# Designing a minibinder against a Bifidobacterium DUF3310 protein

The target is a DUF3310 domain-containing protein from Bifidobacterium. Its site is a helical surface bearing both hydrophobic and charged side chains.

Target sequence: MSDNVNHPKHYENGPFECVELTRLLSFDWGNVVKYCYRWQSKNGVEDLRKAFWYAKDATMRGMQFYCDLDCDGPHARPLLEHLAEIDWAGLSDVWKALAFGPRQKVLTVLVRKIAELENEKDGE

Starting binder, 68 residues: DDFDEADTSPEGQFRALLLVIRALARGDARRARRYFRAFQRRANPGFIEAVLDEALRALVREVRGEDQ

Backbone model:
């Protein structure tokens, strides 16, 4: 049986447990990360739309990004930077926006990704 | 595209924004302006401001003929 290898699949569950990152973030921003982290193995593009809604809610309500002082940037940022470096879930631009801000940038980044996914179907 | 300009729901607003961004990526300023006007009519002003911070501000200036 021949095996046409496309991309090697690394880490079915990711480079670390998603909760290691989300526990460092506020509820809404944690949900943005959760849906972005898992979308390819879960509900696909629908999860990216859920991430968008959480990001919109967080932005409009002015929700802080980090959970508290003990969960601030020194602990969460390296994890986000790693996801960006490996292009985890194909969302490097999302991870960069979350790591470096402004975090509302995630809104347009997610819409662009969703638009690209729709266009890729057309372009076979 | 099947775009319902009368749809004022959050999903309709999301679709309008998606179509603006797709039109911009394709260089279609006319459609981008049309979709942006539909988005602008129905979206919360704070939300409009939140999504206008980079690529869309260039569109607004080009479409309105304003320079900044």
């Amino acid at each position: 049986m021949s095996d046409n290898v496309n991309h090697p699949k690394h880490y079915e569950n990711g480079p670390f447990e998603c909760v290691e990152l989300t526990r460092l973030l506020s509820f809404d921003w944690g949900n943005v990360v959760k849906y972005c982290y898992r979308w390819q193995s879960k509900n696909g593009v629908e999860d990216l739309r859920k991430a968008f809604w959480y990001a919109k809610d967080a932005t409009m309500r002015g929700m802080q990004f980090y959970c508290d002082l003990d969960c601030d940037g020194p602990h969460a940022r390296p994890l986000l930077e790693h996801l960006a470096e490996i292009d985890w879930a194909g969302l490097s631009d999302v991870w960069k926006a979350l790591a470096f801000g402004p975090r509302q940038k995630v809104l347009t980044v997610l819409v662009r990704k969703i638009a690209e996914l729709e266009n890729e179907k057309d372009g076979e | 595209d099947d775009f319902d300009e009368a749809d004022t729901s959050p999903e309709g607003q999301f679709r309008a924004l998606l179509l603006v961004i797709r039109a911009l990526a394709r260089g279609d300023a006319r459609r981008a302006r049309r979709y942006f006007r539909a988005f602008q009519r129905r979206a919360n002003p704070g939300f409009i401001e939140a999504v206008l911070d980079e690529a869309l501000r260039a569109l607004v200036r080009e479409v309105r003929g304003e320079d900044q």

All structures and outcomes here are computed predictions, and none comes from an assay. Each mutant is made from and compared with the template, the best design so far. Target residues are labelled as such; all others are the binder's.

## The faces of helices 1 and 3

Evaluate Glu11Tyr + Phe47Leu + Val51Asn: better binder, worse binder, or equivalent?

Prediction: A far worse binder. In the template, Glu11 forms a salt bridge with target Arg49, Phe47 rests against target Phe52, Lys56 and Met60, and Val51 meets target Leu107. The mutant has no reliable pose. Lost charge pairing or poorer hydrophobic packing could each be responsible.

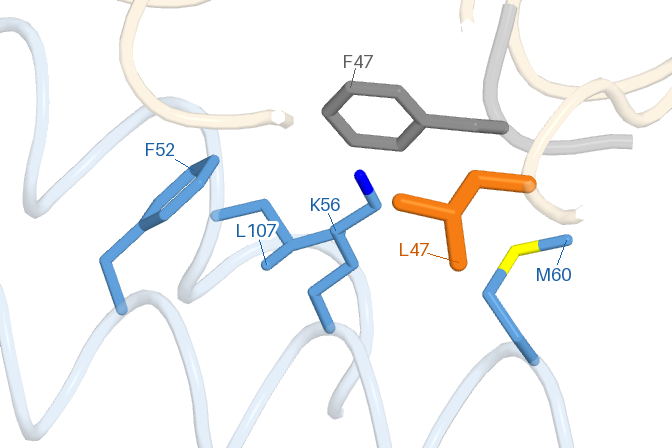
Phe47Leu, laid onto the template's pose near target Phe52, Lys56, Met60 and Leu107, with the old side chain gray, the new one orange and target residues blue. Dashes in these pictures mark polar contacts in a single prediction; only those that persist from model to model count as bonds in the text.

Does binding rise after Leu17Ile + Arg22Leu + Gly46Tyr?

Prediction: No, it falls steeply, and the binder's placement becomes uncertain. Beforehand, Leu17 lies against target Phe52 and Val111, Arg22 grazes target Glu118 and Asn119, and Gly46 skims target Met60. Branching, charge and bulk change together, so no single cause emerges.

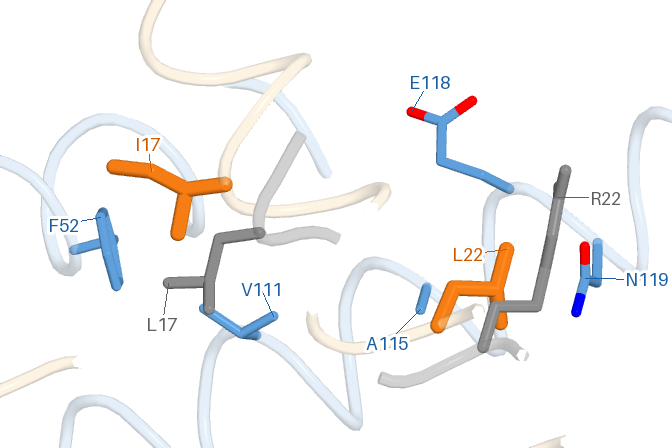
Arg22Leu and Leu17Ile, with target Phe52, Val111, Ala115, Glu118 and Asn119.

How would binding shift if the binder took on Pro10Glu + Gly46Pro + Ala55Arg?

Prediction: It would probably strengthen, and this mutant becomes the template. Glu10 keeps proline's contact with target Trp53, and Pro46, like glycine, only brushes target Met60. In helix 4, Arg55 replaces an unengaged alanine and sits near the like charge of target Arg112. These contacts do not explain the gain.

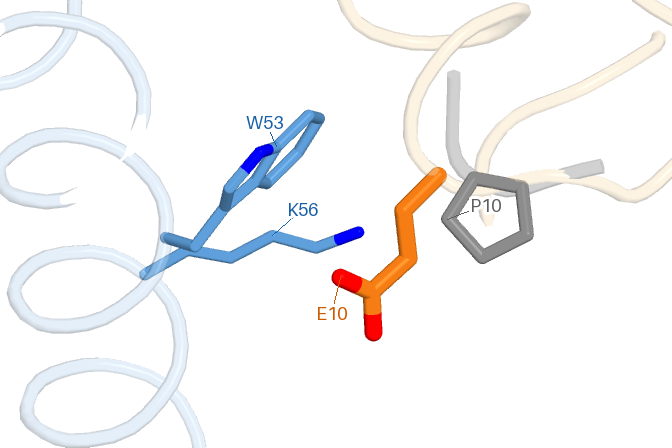
Pro10Glu beside target Trp53 and Lys56.

Is the binder better, worse or equivalent with Ala50Gly?

Prediction: Far worse, with no dependable pose. Ala50 makes only glancing contact with target Thr59, Met60, Gln104 and Leu107. Glycine removes its methyl group and frees the backbone, which may loosen helix 3.

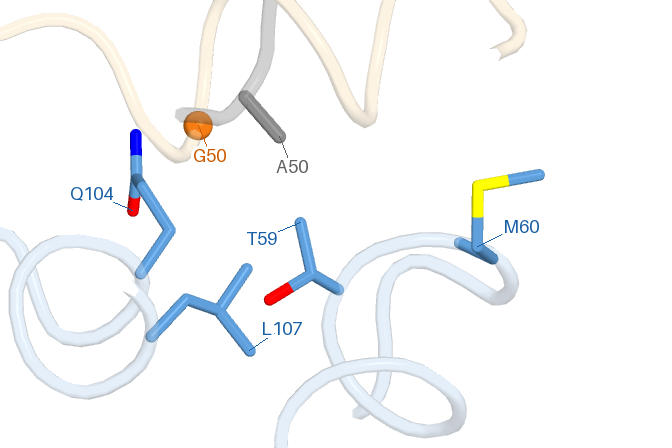
Ala50Gly among target Thr59, Met60, Gln104 and Leu107.

Does Arg15Asn + Ala50Met raise binding?

Prediction: No, binding falls sharply, and no clear docking emerges. Asparagine cannot reproduce Arg15's salt bridge with target Glu118, though it removes a like charge near target Arg49. Methionine may crowd the spot where alanine sits lightly against the target. Either edit could account for the loss.

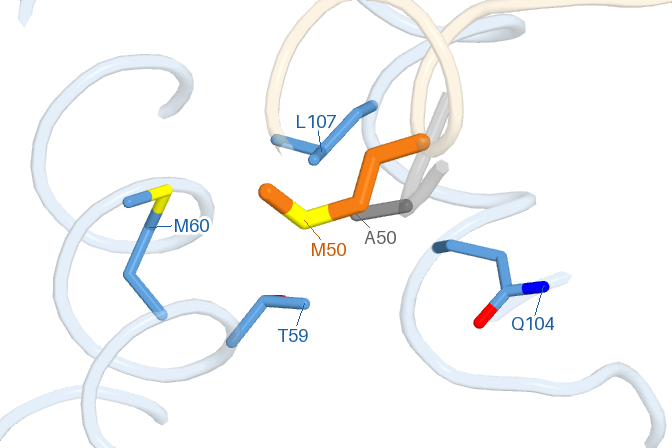
Ala50Met facing target Thr59, Met60, Gln104 and Leu107.

## The front half of helix 1

What would Phe14Tyr + Asp53Glu do to binding?

Prediction: It would likely weaken greatly, leaving the pose unresolved. Phe14 nestles against target Arg49, Phe52, Val111 and Ile114, while the loop residue Asp53 just reaches target Thr108. A hydroxyl may be costly in the ring's largely nonpolar surroundings, but the loop edit could also matter.

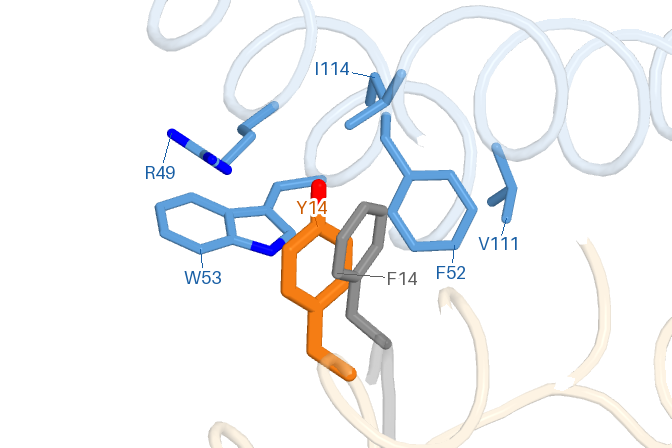
Phe14Tyr amid target Arg49, Phe52, Trp53, Val111 and Ile114.

Evaluate Glu10Val + Arg15Ala: better, worse, or equivalent?

Prediction: A far worse binder, without a settled position. In the template, Glu10 leans on target Trp53 and Arg15 pairs with target Glu118. Alanine forfeits that pairing and valine is a poor helix former, so both edits may contribute.

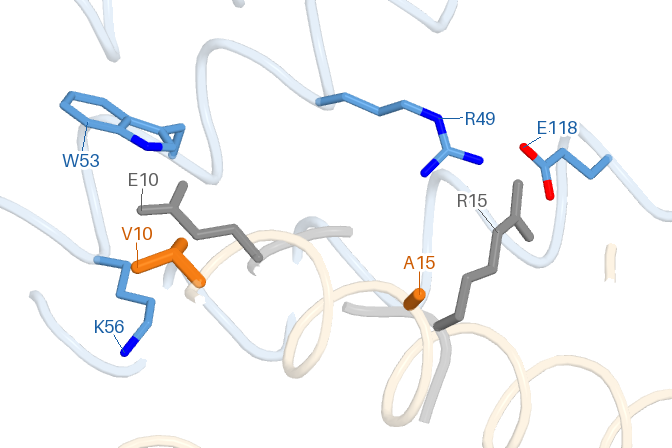
Glu10Val and Arg15Ala, with target Arg49, Trp53, Lys56 and Glu118.

Does binding rise after Leu17Tyr?

Prediction: No, it drops a long way, and the binder cannot be placed reliably. Leu17 fits against target Phe52 and Val111. This edit stands alone, suggesting that a large ring with a polar tip does not suit that hydrophobic space.

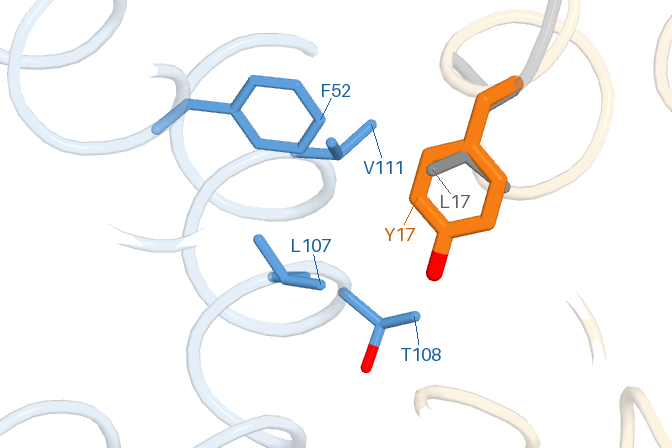
Leu17Tyr, overlaid on the template's pose, with target Phe52, Leu107, Thr108 and Val111.

How would binding shift with Glu11Asp + Arg15Glu?

Prediction: It would likely weaken. Position 11 moves its salt bridge from target Arg49 to target Lys56, and position 15 abandons target Glu118 for target Arg49. The binder's N-terminus gains contacts with target Tyr35, Glu46 and Trp53, but Glu10, Gln13 and Ile21 lose theirs with target Trp53, Lys56 and Thr108, respectively. The new pairings apparently do not repay the losses.

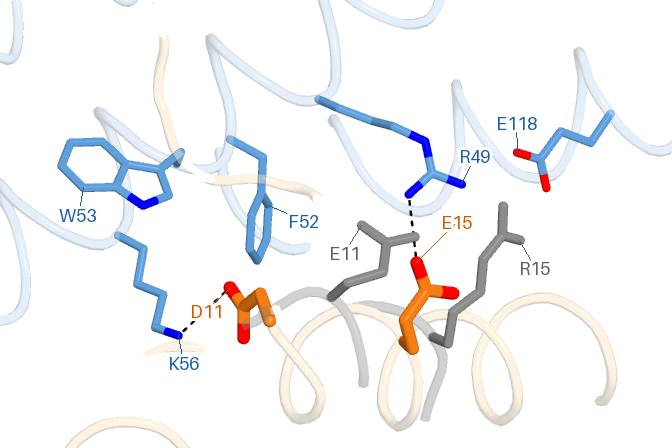
Arg15Glu and Glu11Asp, with target Arg49, Lys56 and Glu118.

## Helix 3, the adjoining loop and the polar rim

Does Phe47Tyr give a better, worse or equivalent binder?

Prediction: A better binder, which becomes the template. The ring stays against target Phe52, Lys56 and Met60. Elsewhere, Asp53 gains a hydrogen bond to target Thr108, Gln13 loses its bond to target Lys56, and Glu10 and Phe14 stop packing against target Trp53 and Ile114, respectively. This partly polar patch seems to accommodate a hydroxyl, and the gain may reflect a subtle reseating.

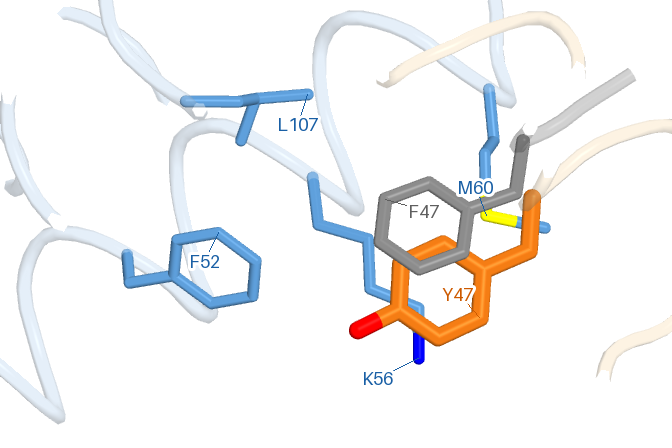
Phe47Tyr beside target Phe52, Lys56, Met60 and Leu107.

Does binding increase with Glu10Phe + Asp53Ser + Leu56His?

Prediction: No, it falls heavily, and the pose is in doubt. In the template, Glu10 hydrogen-bonds to target Trp53 and pairs with target Lys56; phenylalanine can form neither bond. Asp53 bonds to target Thr108, which Leu56 brushes, so those edits may share the blame.

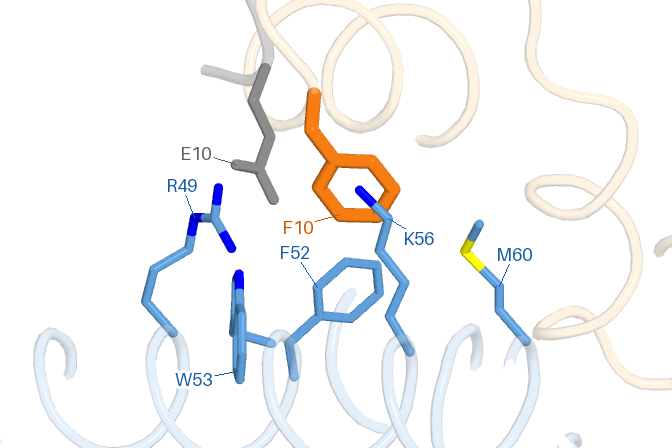
Glu10Phe, overlaid on the template's pose, near target Phe52, Trp53 and Lys56.

How would binding respond to Arg15Gln + Arg55Lys?

Prediction: It would likely weaken. Gln15 loses the salt bridge to target Glu118 and merely grazes target Arg49. Lys55 avoids target Arg112, which Asp53 now engages in place of target Thr108. Helix 1 also repacks, with Leu17 leaving target Phe52. Relieving a repulsion seems insufficient to offset what is lost.

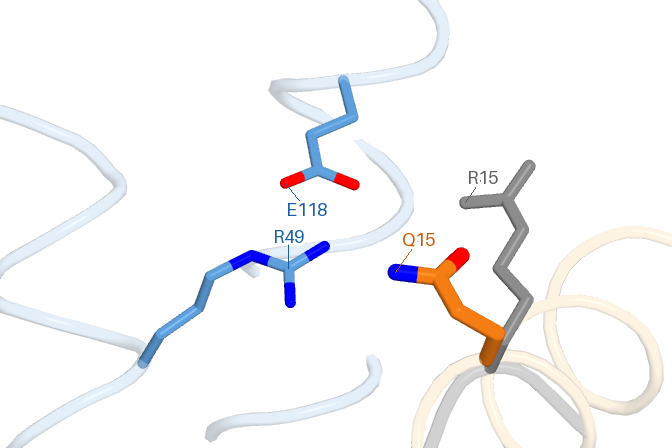
Arg15Gln, with target Arg49 and Glu118.

Evaluate Phe14Tyr + Asp53Ser: better binder, worse binder, or equivalent?

Prediction: A far worse binder, with no trustworthy pose. The edits disturb Phe14, seated on target Arg49, Phe52 and Val111, and Asp53, bonded to target Thr108. Both Tyr14 mutants fare badly, but both also alter position 53, so the hydroxyl remains only a suspect.

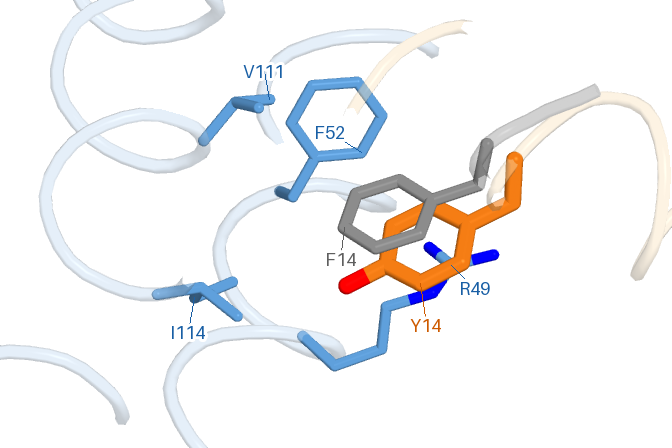
Phe14Tyr, overlaid on the template's pose, with target Arg49, Phe52, Val111 and Ile114.

## The back half of helix 1

Does binding rise after Leu18Gln?

Prediction: No, it falls steeply. Leu18 covers target Val111 and Ala115. Glutamine keeps the valine contact and hydrogen-bonds to target Glu118, but Glu10, Arg26 and Asp53 lose hydrogen bonds to target Trp53, Asn119 and Thr108, respectively. A polar bond appears to be a poor substitute for hydrophobic packing here.

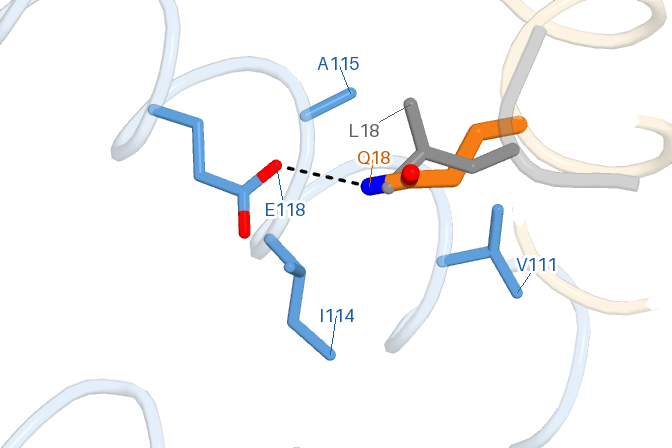
Leu18Gln beside target Val111, Ile114, Ala115 and Glu118.

How would binding shift if the binder took on Ile21Val + Arg22Lys?

Prediction: It would probably strengthen, and this mutant becomes the template. Val21 keeps target Val111 and Arg112 while trading target Thr108 for target Ala115. Where Arg22 only skims target Ala115, Glu118 and Asn119, Lys22 settles against them and forms salt bridges with target Glu118 and Asp122. Asp53 swaps its hydrogen bond for a salt bridge with target Arg112, and Tyr47 leaves target Met60. The smaller valine may help lysine reach the acidic patch, though neither edit is tested alone.

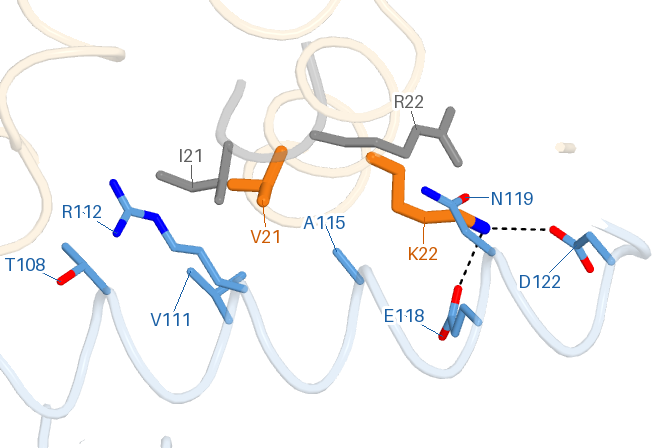
Ile21Val and Arg22Lys, with target Val111, Arg112, Ala115, Glu118 and Asp122.

Is the binder better, worse or equivalent with Lys22Thr + Asp53Tyr?

Prediction: Far worse. Thr22 loses lysine's salt bridges and scarcely reaches target Ala115, while Tyr53 gives up target Thr108 and Arg112. The pose shifts, with Leu52 replacing Val51 against target Leu107. Lost charge pairing at either position is a plausible cause.

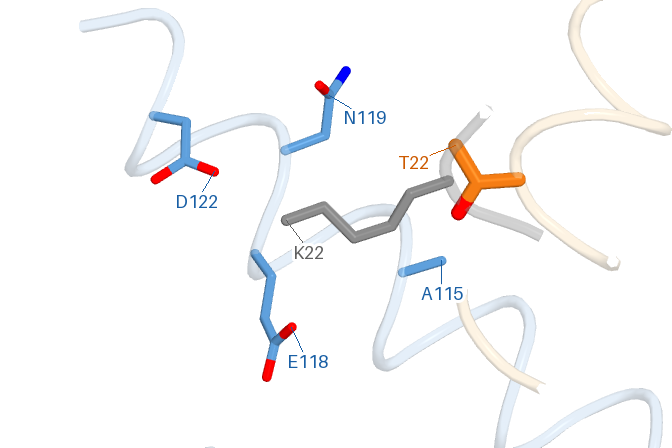
Lys22Thr near target Ala115, Glu118, Asn119 and Asp122.

## The whole interface

The best design carries Pro10Glu + Ile21Val + Arg22Lys + Gly46Pro + Phe47Tyr + Ala55Arg and is predicted to bind far better than the starting binder.

Final sequence: DDFDEADTSEEGQFRALLLVVKALARGDARRARRYFRAFQRRANPPYIEAVLDERLRALVREVRGEDQ

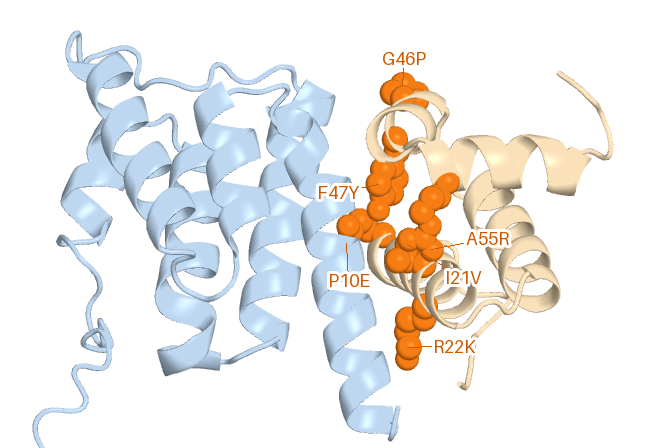
The final complex, with the target pale blue, the binder pale orange and side chains that differ from the start as orange spheres.

The predictions favor a hydrophobic stripe on helix 1, where Phe14, Leu17, Leu18 and Val21 cover target Phe52, Val111, Ile114 and Ala115. On helix 3 they favor tyrosine at 47 against target Phe52 and Lys56, alanine at 50, and Val51 against target Leu107.

Around this core they favor complementary charges. The acidic Glu10, Glu11 and Asp53 face target Lys56, Arg49 and Arg112, respectively. The basic Arg15 and Lys22 meet target Glu118, with Lys22 also reaching target Asp122, and Arg26 hydrogen-bonds to target Asn119.

The clearest things to avoid, each predicted harmful alone, are tyrosine at 17, glutamine at 18 and glycine at 50. Replacing Phe14, Arg15 or Asp53 is also disfavored, although that evidence comes only from combined edits.